This walk-through follows one nanobody, a small single-domain antibody fragment, as replacements are tried on its surface. The target is a ParB/Sulfiredoxin domain-containing protein from Alphaproteobacteria; the sequence shown may be one domain of it.

Target sequence: MNRQERRKANRGKPKVLATIRREIFTTTNLGDKEVHLDVGRMREWAEKHIEPQKMQIVAEHVKWLVEGGTVTQDRVMGYTINQIPKPILVCEHPEGLGDEIVDGNHTYVAMALSWAQAVQVGLAAPSDTPFVVGYGLTPEQWRPFVVPASQLRKRG

Starting nanobody: DVQLVESGGGLVQPGGSLRLSCAYSGSISSIRFMDWYRQAPGKERELVAGITIGYNGGADSTNYADSVKGRFTISRDSAKNTVYLQMNSLKPEDTAVYYCNAVKVTPLSAEDYWGQGTQVTVSS

Structure prediction before any mutation:
Amino acid sequence: MNRQERRKANRGKPKVLATIRREIFTTTNLGDKEVHLDVGRMREWAEKHIEPQKMQIVAEHVKWLVEGGTVTQDRVMGYTINQIPKPILVCEHPEGLGDEIVDGNHTYVAMALSWAQAVQVGLAAPSDTPFVVGYGLTPEQWRPFVVPASQLRKRG
Amino acid sequence: DVQLVESGGGLVQPGGSLRLSCAYSGSISSIRFMDWYRQAPGKERELVAGITIGYNGGADSTNYADSVKGRFTISRDSAKNTVYLQMNSLKPEDTAVYYCNAVKVTPLSAEDYWGQGTQVTVSS
């Protein structure tokens, strides 16, 4: 698949909703039911109210994101080359069952791959652990950004 | 908080077949990898076959040790919360205790869980 075909295949991923003109992330990993999060507003709030922190990258999570199909290596390589990554957004699970990256999965993988390359060429020590910078939001902090399904327009 | 129960081991003649099962239960929502390992007497535990669970219902992917490629098949029935290892064309070298392994993974943590193991003996 050439680069133009991949770009066309990815064109349907913009999260533009006619009822709500914001980026929406949808997940089932923050509770028993599907939730829709306005990650654009969440990021704007986080940038004003909390400090980003170093978060150690878990190698098994990177493996799962790539092998499970959430990210592709080609897209990650293009992302890493072209910009300095923004902090990722991480929402804590209300019952402590595992946090969720709601924005920045490609950044998470890109930082891991850049780290591996740096170690391979001697720019970083193998003993150092790779990290990504992120905002960690508690349930009280991310719940105001939940959007009811009735306010979303689905295109399919 | 994840329980793994292996079954299906036993004694079989060379060239025979066995099907191992691993039933998993408990707090399973973040299990991302299911693997079979084996350990022969006096040897270290080695990976035999693994499944990477697909994101959001996507297709699982599989991998195999070179020594078992073409003879063993790993599969998962998500409705039954069970992983299988179909072992064909068994050789005496396959004699080992076989262990099921599950790995729970989040962006911030990874944790292994192990079953008790099931004995496979390939002998005349």

Numbers run sequentially along each chain, so they differ from standard antibody numbering. A nanobody usually grips its target with three loops, CDR1, CDR2 and CDR3. For this starting design, the model cannot settle on a reliable way of sitting on the target, so there are no trustworthy starting contacts to describe. Structures and outcomes alike are computed: each effect reflects how a structure prediction model rates the interface, and no experiment has confirmed any of them.

Each step makes its replacements in the best design so far, and is judged against it.

Step 1: Ser30 and Tyr55

This step puts asparagine in place of Ser30, in CDR1, and arginine in place of Tyr55, in CDR2. The new design ranks higher and is carried forward as the best design so far.

A readable pose now appears. The side chain of Asn30 hydrogen-bonds to the backbone of the target's Leu97, in a loop. Arg55 lies against the target's Trp64, hydrogen-bonds to Thr70 and forms a salt bridge with Glu100. Positive arginine plausibly suits negative Glu100, a pairing tyrosine cannot make. The two replacements arrive together, so their shares cannot be separated.

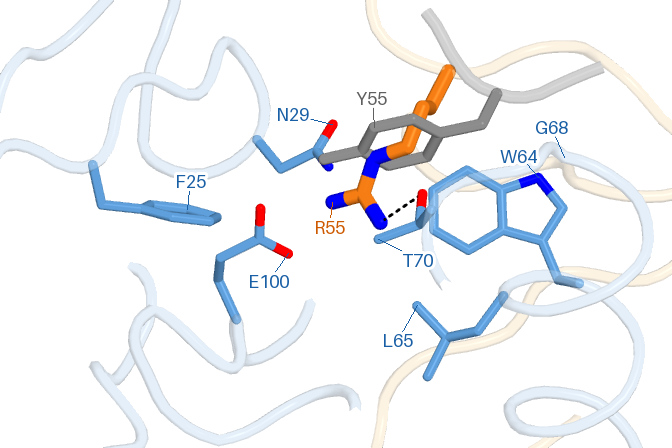
Arginine in place of Tyr55 (old side chain gray, new one orange), near the target's Trp64, Thr70 and Glu100 (blue). In every panel, a dashed line is a polar contact in that particular model; the discussion ignores those that don't recur across predictions.

Step 2: Ser29 and Arg55

Here arginine goes in place of Ser29, in CDR1, and tyrosine in place of Arg55. The predicted affinity is essentially unchanged, so the best design so far stays as it is.

Ser29 only grazes the target's Leu97. Arg29 reaches further, touching the target's Asn29 and Leu97 and hydrogen-bonding to the backbone of both. Tyr55 keeps the contact with Trp64 and gains a backbone-to-backbone hydrogen bond with Gly68, but gives up the bonds to Thr70 and Glu100. The binder's Asn56 also loses its hydrogen bond to Thr28. Gains at one position may be offsetting losses at the other.

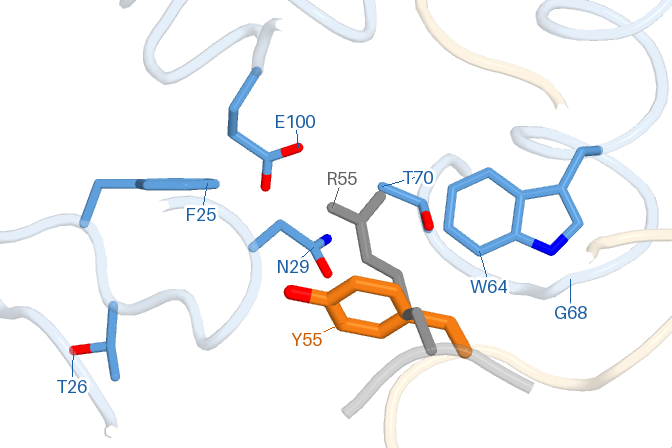
Tyrosine in place of Arg55, near the target's Trp64, Gly68, Thr70 and Glu100.

Step 3: Ser29 and Arg32

Valine takes the place of Ser29 and aspartate the place of Arg32, both in CDR1. This pair is predicted to bind worse, and is dropped.

In the best design so far, Arg32 rests on the target's Trp64. With the replacements the whole pose shifts: Asp32 now lies against Trp45 instead, and Val29 holds no lasting contact. Aspartate is shorter than arginine and carries the opposite charge, which may be why the old arrangement is not kept. With two changes and a new pose, the cause stays uncertain.

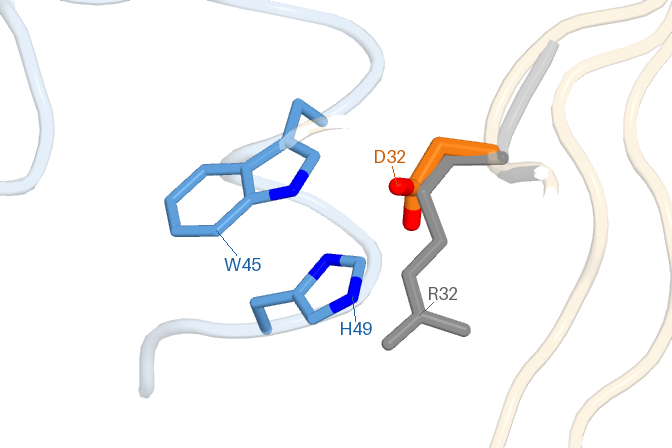
Aspartate in place of Arg32, with the old binder laid onto the new pose, near the target's Trp45 and His49.

Step 4: Phe33 and Thr52

The replacements are tyrosine in place of Phe33, in CDR1, and isoleucine in place of Thr52, in CDR2. Together they rank lower, and the best design so far is kept.

Tyr33 looks like a gain on paper. It still covers the target's Glu60, Lys63 and Trp64, as phenylalanine does, and its side chain adds hydrogen bonds to the backbone of Glu60 and Trp64. Ile52 still touches Glu67 but loses threonine's hydrogen bond to it. A greasy side chain cannot satisfy a charged glutamate in that way, which may outweigh what Tyr33 adds.

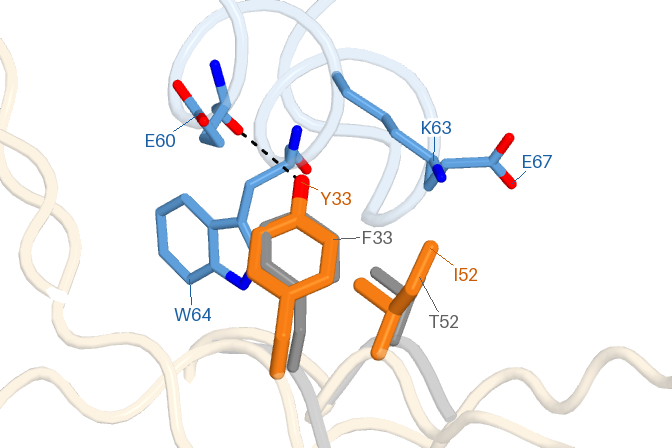
Tyrosine in place of Phe33 and isoleucine in place of Thr52, near the target's Glu60, Lys63, Trp64 and Glu67.

Step 5: Ile53 and Ala110

Valine now stands in place of Ile53, in CDR2, and arginine in place of Ala110, in CDR3. The predicted effect is strongly negative, and neither replacement is kept.

Beforehand, the backbone of Ile53 hydrogen-bonds to the target's Trp64, and the small Ala110 sits against Glu60. Afterwards the model no longer gives a dependable pose, so no new contacts can be read. By charge alone, arginine should like Glu60; its size is the likelier difficulty where alanine fits closely. The valine may contribute too.

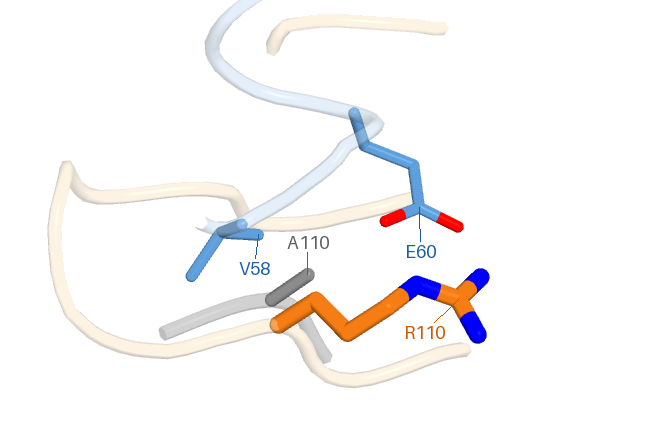
Arginine in place of Ala110, near the target's Val58 and Glu60.

Step 6: Ser29 and Gly58

Asparagine goes in place of Ser29, and lysine in place of Gly58, in CDR2. This version is expected to enhance affinity, and becomes the best design so far.

Asn29 now rests properly on the target's Leu97, where serine makes only a glancing touch. Gly58 has no lasting contact, whereas Lys58 lies along Gly69 and its side chain hydrogen-bonds to that residue's backbone. Arg55 also gains a backbone-to-backbone hydrogen bond with Gly68. Longer, polar side chains probably help by reaching loop surface that serine and glycine leave uncovered, though the step cannot say which matters more.

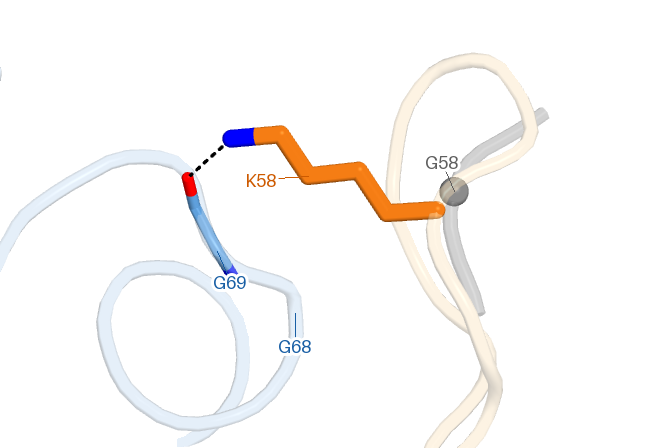
Lysine in place of Gly58, near the target's Gly68 and Gly69.

Step 7: Asn29 and Phe33

In this step valine replaces Asn29 and arginine replaces Phe33. Predicted affinity is much lower, so both are set aside.

Asn29 had been resting on the target's Leu97, and Phe33 on Glu60, Lys63 and Trp64. The new version has no pose clear enough to show what takes their place. One plausible problem is arginine's positive charge close to the target's Lys63, although negative Glu60 is also nearby. Valine's part cannot be told apart.

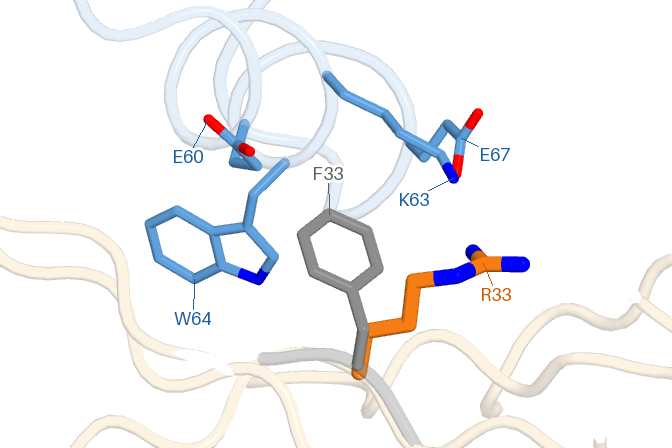
Arginine in place of Phe33, laid onto the earlier design's pose, near the target's Glu60, Lys63, Trp64 and Glu67.

Step 8: Asn29 and Arg55

Serine comes in place of Asn29, and tyrosine in place of Arg55. The pair ranks far lower, leaving the best design so far unchanged.

Ser29 goes back to a slight touch on the target's Leu97. Tyr55 holds on to Trp64 and the backbone bond with Gly68, but loses its contacts with Thr70 and the salt bridge to Glu100. The loss of a charge pair is a reasonable explanation for part of the drop. Unlike the tyrosine version in Step 2, this one has no arginine at position 29 to add contacts.

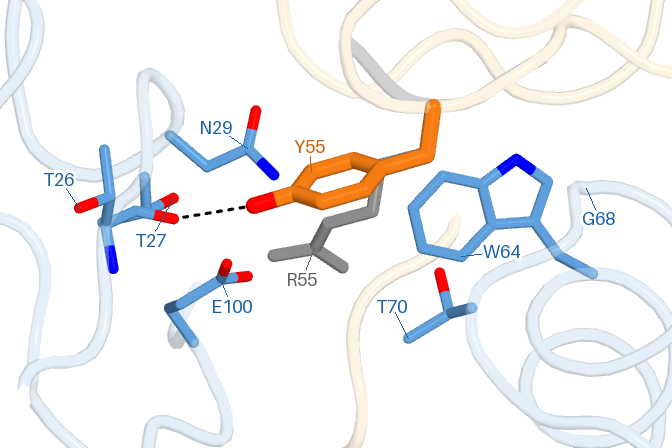
Tyrosine in place of Arg55, near the target's Trp64, Gly68, Thr70 and Glu100.

Step 9: Asn56 and Thr106

Glycine is tried in place of Asn56, in CDR2, with glutamine in place of Thr106, in CDR3. The result is predicted to bind much worse, and is not carried forward.

Glycine has no side chain, so the hydrogen bond from Asn56 to the target's Thr28 disappears. Gln106 keeps Thr106's contact with Gly98 and adds a hydrogen bond to the backbone of Asp99. Its neighbors pay, however: Pro107 loses touch with Glu100, and Leu108 with Asp99. The longer glutamine may be disturbing a close-fitting loop.

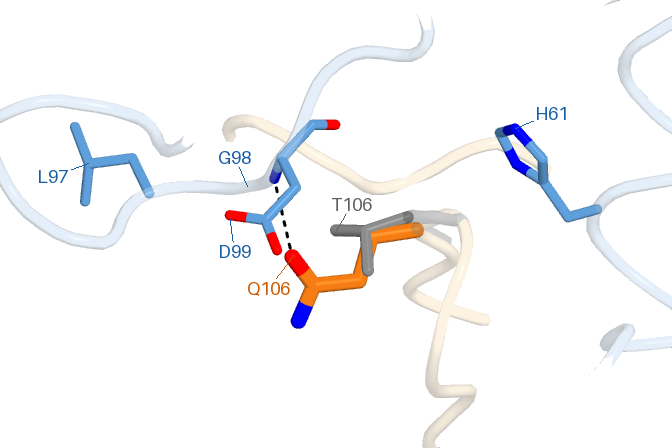
Glutamine in place of Thr106, near the target's His61, Leu97, Gly98 and Asp99.

Step 10: Ile53 and Arg55

Serine is placed at Ile53 and tyrosine at Arg55, both in CDR2. The combination is expected to reduce affinity, and is rejected.

Ser53 keeps the backbone hydrogen bond to the target's Trp64, as this bond does not depend on the side chain. Tyr55 still touches Trp64 and Thr70 and pairs with Gly68 through the backbone, but the hydrogen bond to Thr70 and the salt bridge to Glu100 are gone. So is Asn56's bond to Thr28. The lost charge pairing probably counts, but serine's smaller, more polar side chain may also matter.

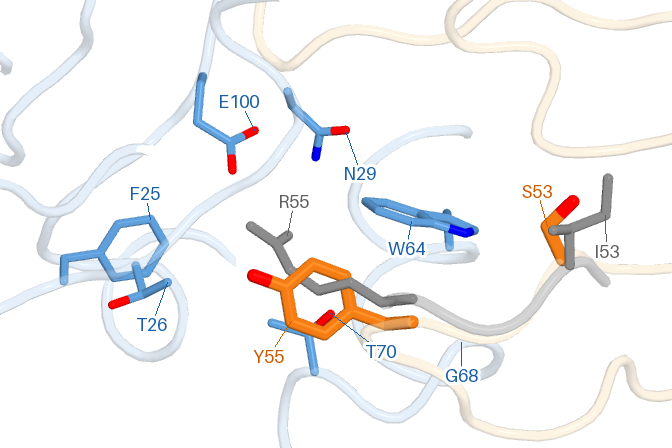
Tyrosine in place of Arg55 and serine in place of Ile53, near the target's Trp64, Gly68, Thr70 and Glu100.

Step 11: Ile53 and Arg55

The same two positions change again, now with proline in place of Ile53 and tyrosine in place of Arg55. The predicted effect is negative and large; the best design so far stands.

No reliable pose remains, so the fate of Ile53's backbone bond to Trp64 and of Arg55's contacts cannot be followed. Proline's rigid ring restricts the backbone, a likely handicap at a position that works through its backbone. Tyrosine's effect is mixed in with it.

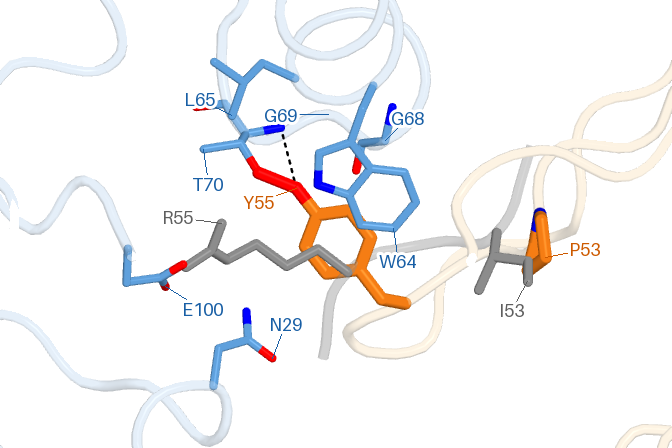
Tyrosine in place of Arg55 and proline in place of Ile53, near the target's Trp64, Gly68, Thr70 and Glu100.

Step 12: Thr106 and Pro107

Two neighbors in CDR3 change: valine in place of Thr106 and arginine in place of Pro107. This design ranks far lower and goes no further.

Thr106 sits on the target's Gly98. Pro107 is busier, nestling against His61, Asp99, Glu100 and Ile101 while its backbone hydrogen-bonds to Tyr108. The replacements leave no trustworthy pose. Swapping a compact, rigid proline for a long, flexible arginine probably spoils the fit, even with acidic residues close by, but valine's share is unknown.

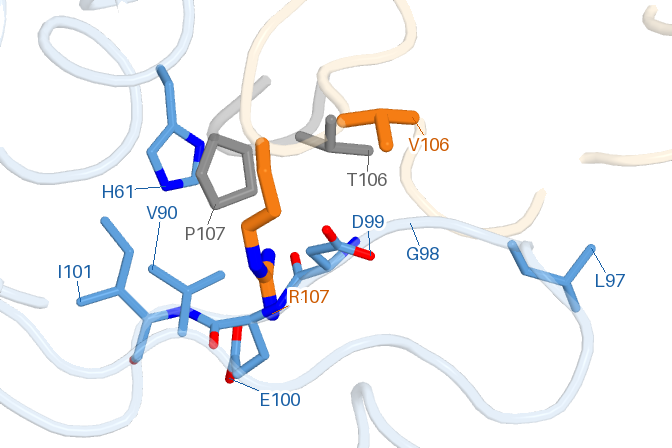
Arginine in place of Pro107 and valine in place of Thr106, laid onto the earlier design's pose, near the target's His61, Gly98, Asp99 and Glu100.

Step 13: Phe33 and Val105

Leucine goes in place of Phe33, and threonine in place of Val105, in CDR3. The design ranks higher and becomes the best design so far.

Leu33 still covers the target's Glu60 and Lys63 but gives up Trp64, which the binder's Thr52 now touches. Thr105 stays against Glu60 and His61, as valine did, and its side chain adds hydrogen bonds to both the side chain and backbone of His61. Val103 also meets Glu60. Asn56 loses its bond to Thr28, evidently without spoiling the result. Threonine's polarity beside His61 is a likely benefit, but leucine may share the credit.

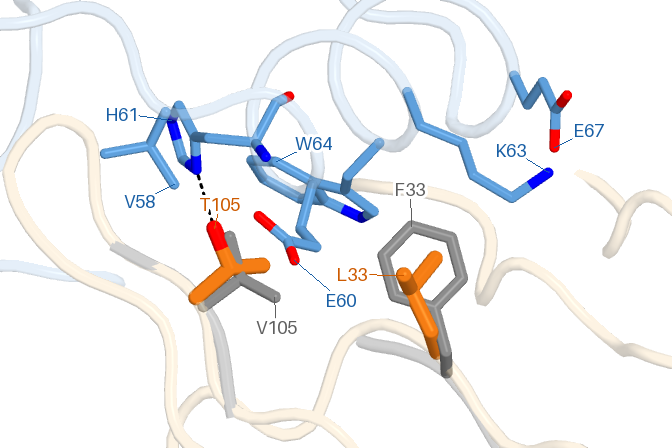
Threonine in place of Val105 and leucine in place of Phe33, near the target's Glu60, His61, Lys63 and Trp64.

Step 14: Thr52 and Lys104

Isoleucine returns in place of Thr52, this time with glutamine in place of Lys104, in CDR3. Predicted affinity falls sharply, and the pair is discarded.

Thr52 had been touching the target's Trp64 and Glu67, with a hydrogen bond to Glu67. In the new version the binder sits differently, and Ile52 lies among Trp45, Pro144 and Phe145. Position 104 makes no lasting contact before or after. Isoleucine's greasy side chain may favor these other, largely hydrophobic neighbors over Glu67.

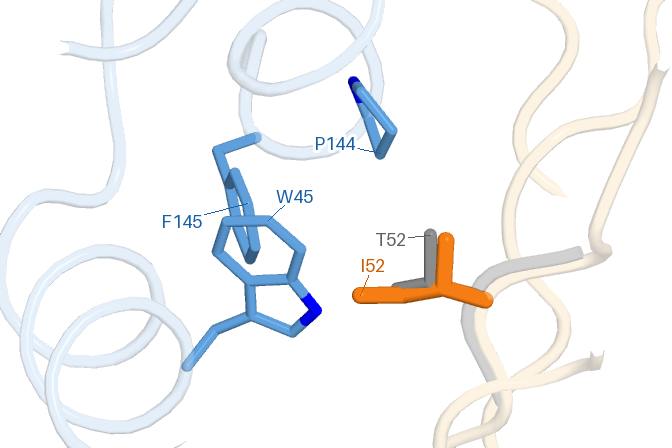
Isoleucine in place of Thr52, with the old binder laid onto the new pose, near the target's Trp45, Pro144 and Phe145.

Step 15: Leu108 and Ala110

Asparagine is put in place of Leu108 and tryptophan in place of Ala110, both in CDR3. The outcome is a much lower rank, with nothing carried forward.

Leu108 had been lying against the target's Met55 and Asp99, and Ala110 against Glu60. No dependable pose survives to show the new contacts. Polar asparagine is a poorer partner for Met55, and tryptophan is far bulkier than alanine; either could be responsible.

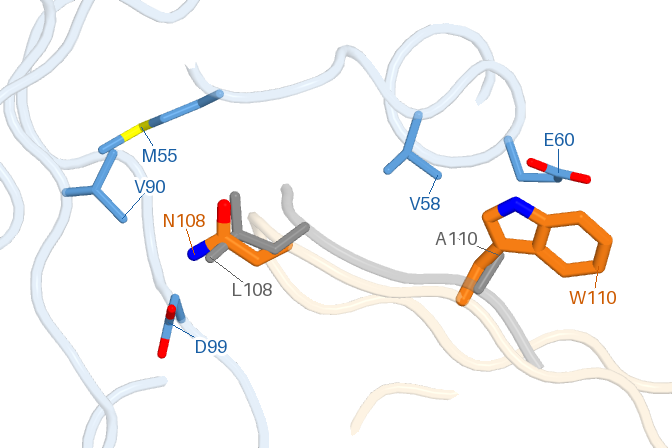
Tryptophan in place of Ala110 and asparagine in place of Leu108, laid onto the earlier design's pose, near the target's Met55, Glu60 and Asp99.

Step 16: Arg55 and Thr105

Tyrosine replaces Arg55, while valine replaces Thr105. Together they are predicted to bind far worse, so the best design so far holds.

Tyr55 retains Trp64 and the backbone bond with Gly68, but loses Thr70 and the salt bridge with Glu100. Val105 still rests on Glu60 and His61, without threonine's hydrogen bonds to His61. Val103 drops its contact with Glu60. The lost polar and charged bonds fit the fall, though they cannot be weighed separately.

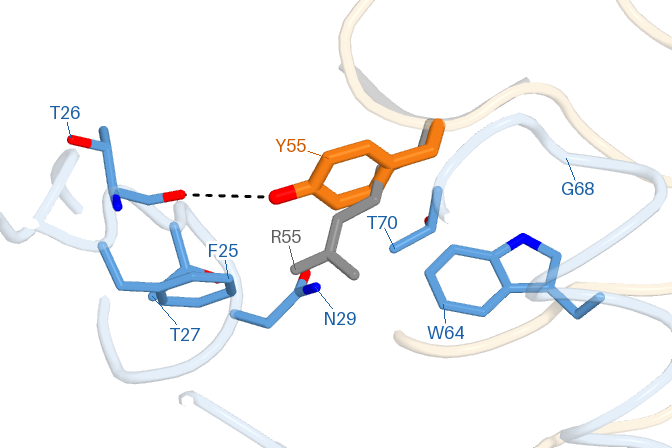
Tyrosine in place of Arg55, near the target's Trp64, Gly68 and Thr70.

Step 17: Thr52 and Ile53

Valine is tried at both positions, in place of Thr52 and in place of Ile53. The double replacement ranks far lower and is not kept.

Val52 touches the target's Lys63, Trp64 and Glu67, one residue more than threonine does, but cannot hydrogen-bond to Glu67. Val53 preserves the backbone bond to Trp64. Lys58 loses its contact with Gly69. The missing bond to Glu67 is a likely factor, yet these contacts hardly explain so large a drop.

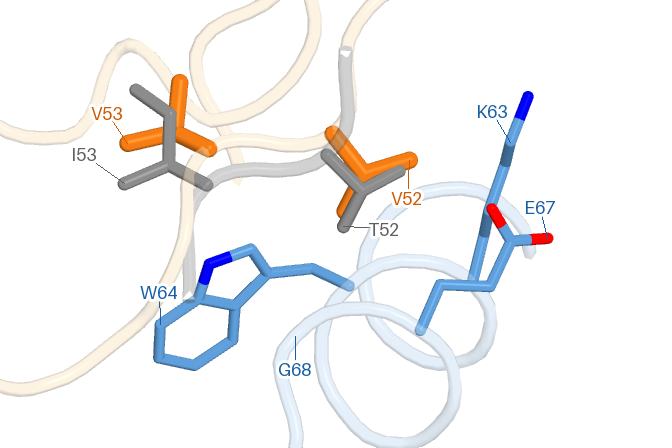
Valine in place of Thr52 and in place of Ile53, near the target's Lys63, Trp64, Glu67 and Gly68.

The final design

The overall best is the design from Step 13. It ranks far higher than the start, and its predicted interface carries moderate confidence. It differs by asparagine at 29 and 30, leucine at 33, arginine at 55, lysine at 58 and threonine at 105.

Final nanobody: DVQLVESGGGLVQPGGSLRLSCAYSGSINNIRLMDWYRQAPGKERELVAGITIGRNGKADSTNYADSVKGRFTISRDSAKNTVYLQMNSLKPEDTAVYYCNAVKTTPLSAEDYWGQGTQVTVSS

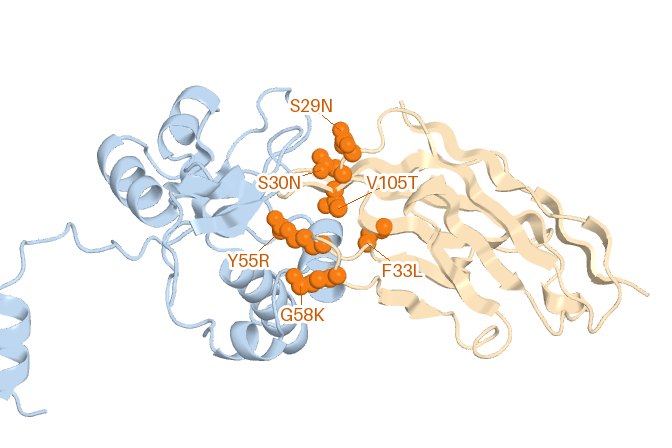
The whole final complex, with the target pale blue, the binder pale orange, and the side chains that differ from the start as orange spheres.

What this target wants from a binder

The predictions favor a binder that covers the target's helix from Glu60 to Gly68 and reaches the neighboring loops and the strand at Glu100. Nearly all replacements come in pairs, so these lessons are leanings.

At position 55, the predictions favor arginine, which can pair with Glu100 and bond to Thr70. Tyrosine there ranks level once and lower every other time, always alongside another change. At 52, threonine's hydrogen bond to Glu67 seems worth keeping: isoleucine and valine both appear only in lower-ranked designs. Position 53 works through its backbone to Trp64; valine, serine and proline all accompany losses, even where that bond survives.

In CDR1, polar asparagine suits positions 29 and 30, near Leu97. Position 33 favors an uncharged, greasy side chain over Glu60 and Lys63, with leucine in the best design and arginine in a much weaker one.

In CDR3, threonine at 105 offers polar contact with His61. Thr106, Pro107, Leu108 and Ala110 are best left compact and well fitted, since every design that alters them ranks far lower. Above all, avoid bulk at 110, where both arginine and tryptophan coincide with the loss of a reliable pose, and do not expect an added hydrogen bond to make up for a disturbed fit.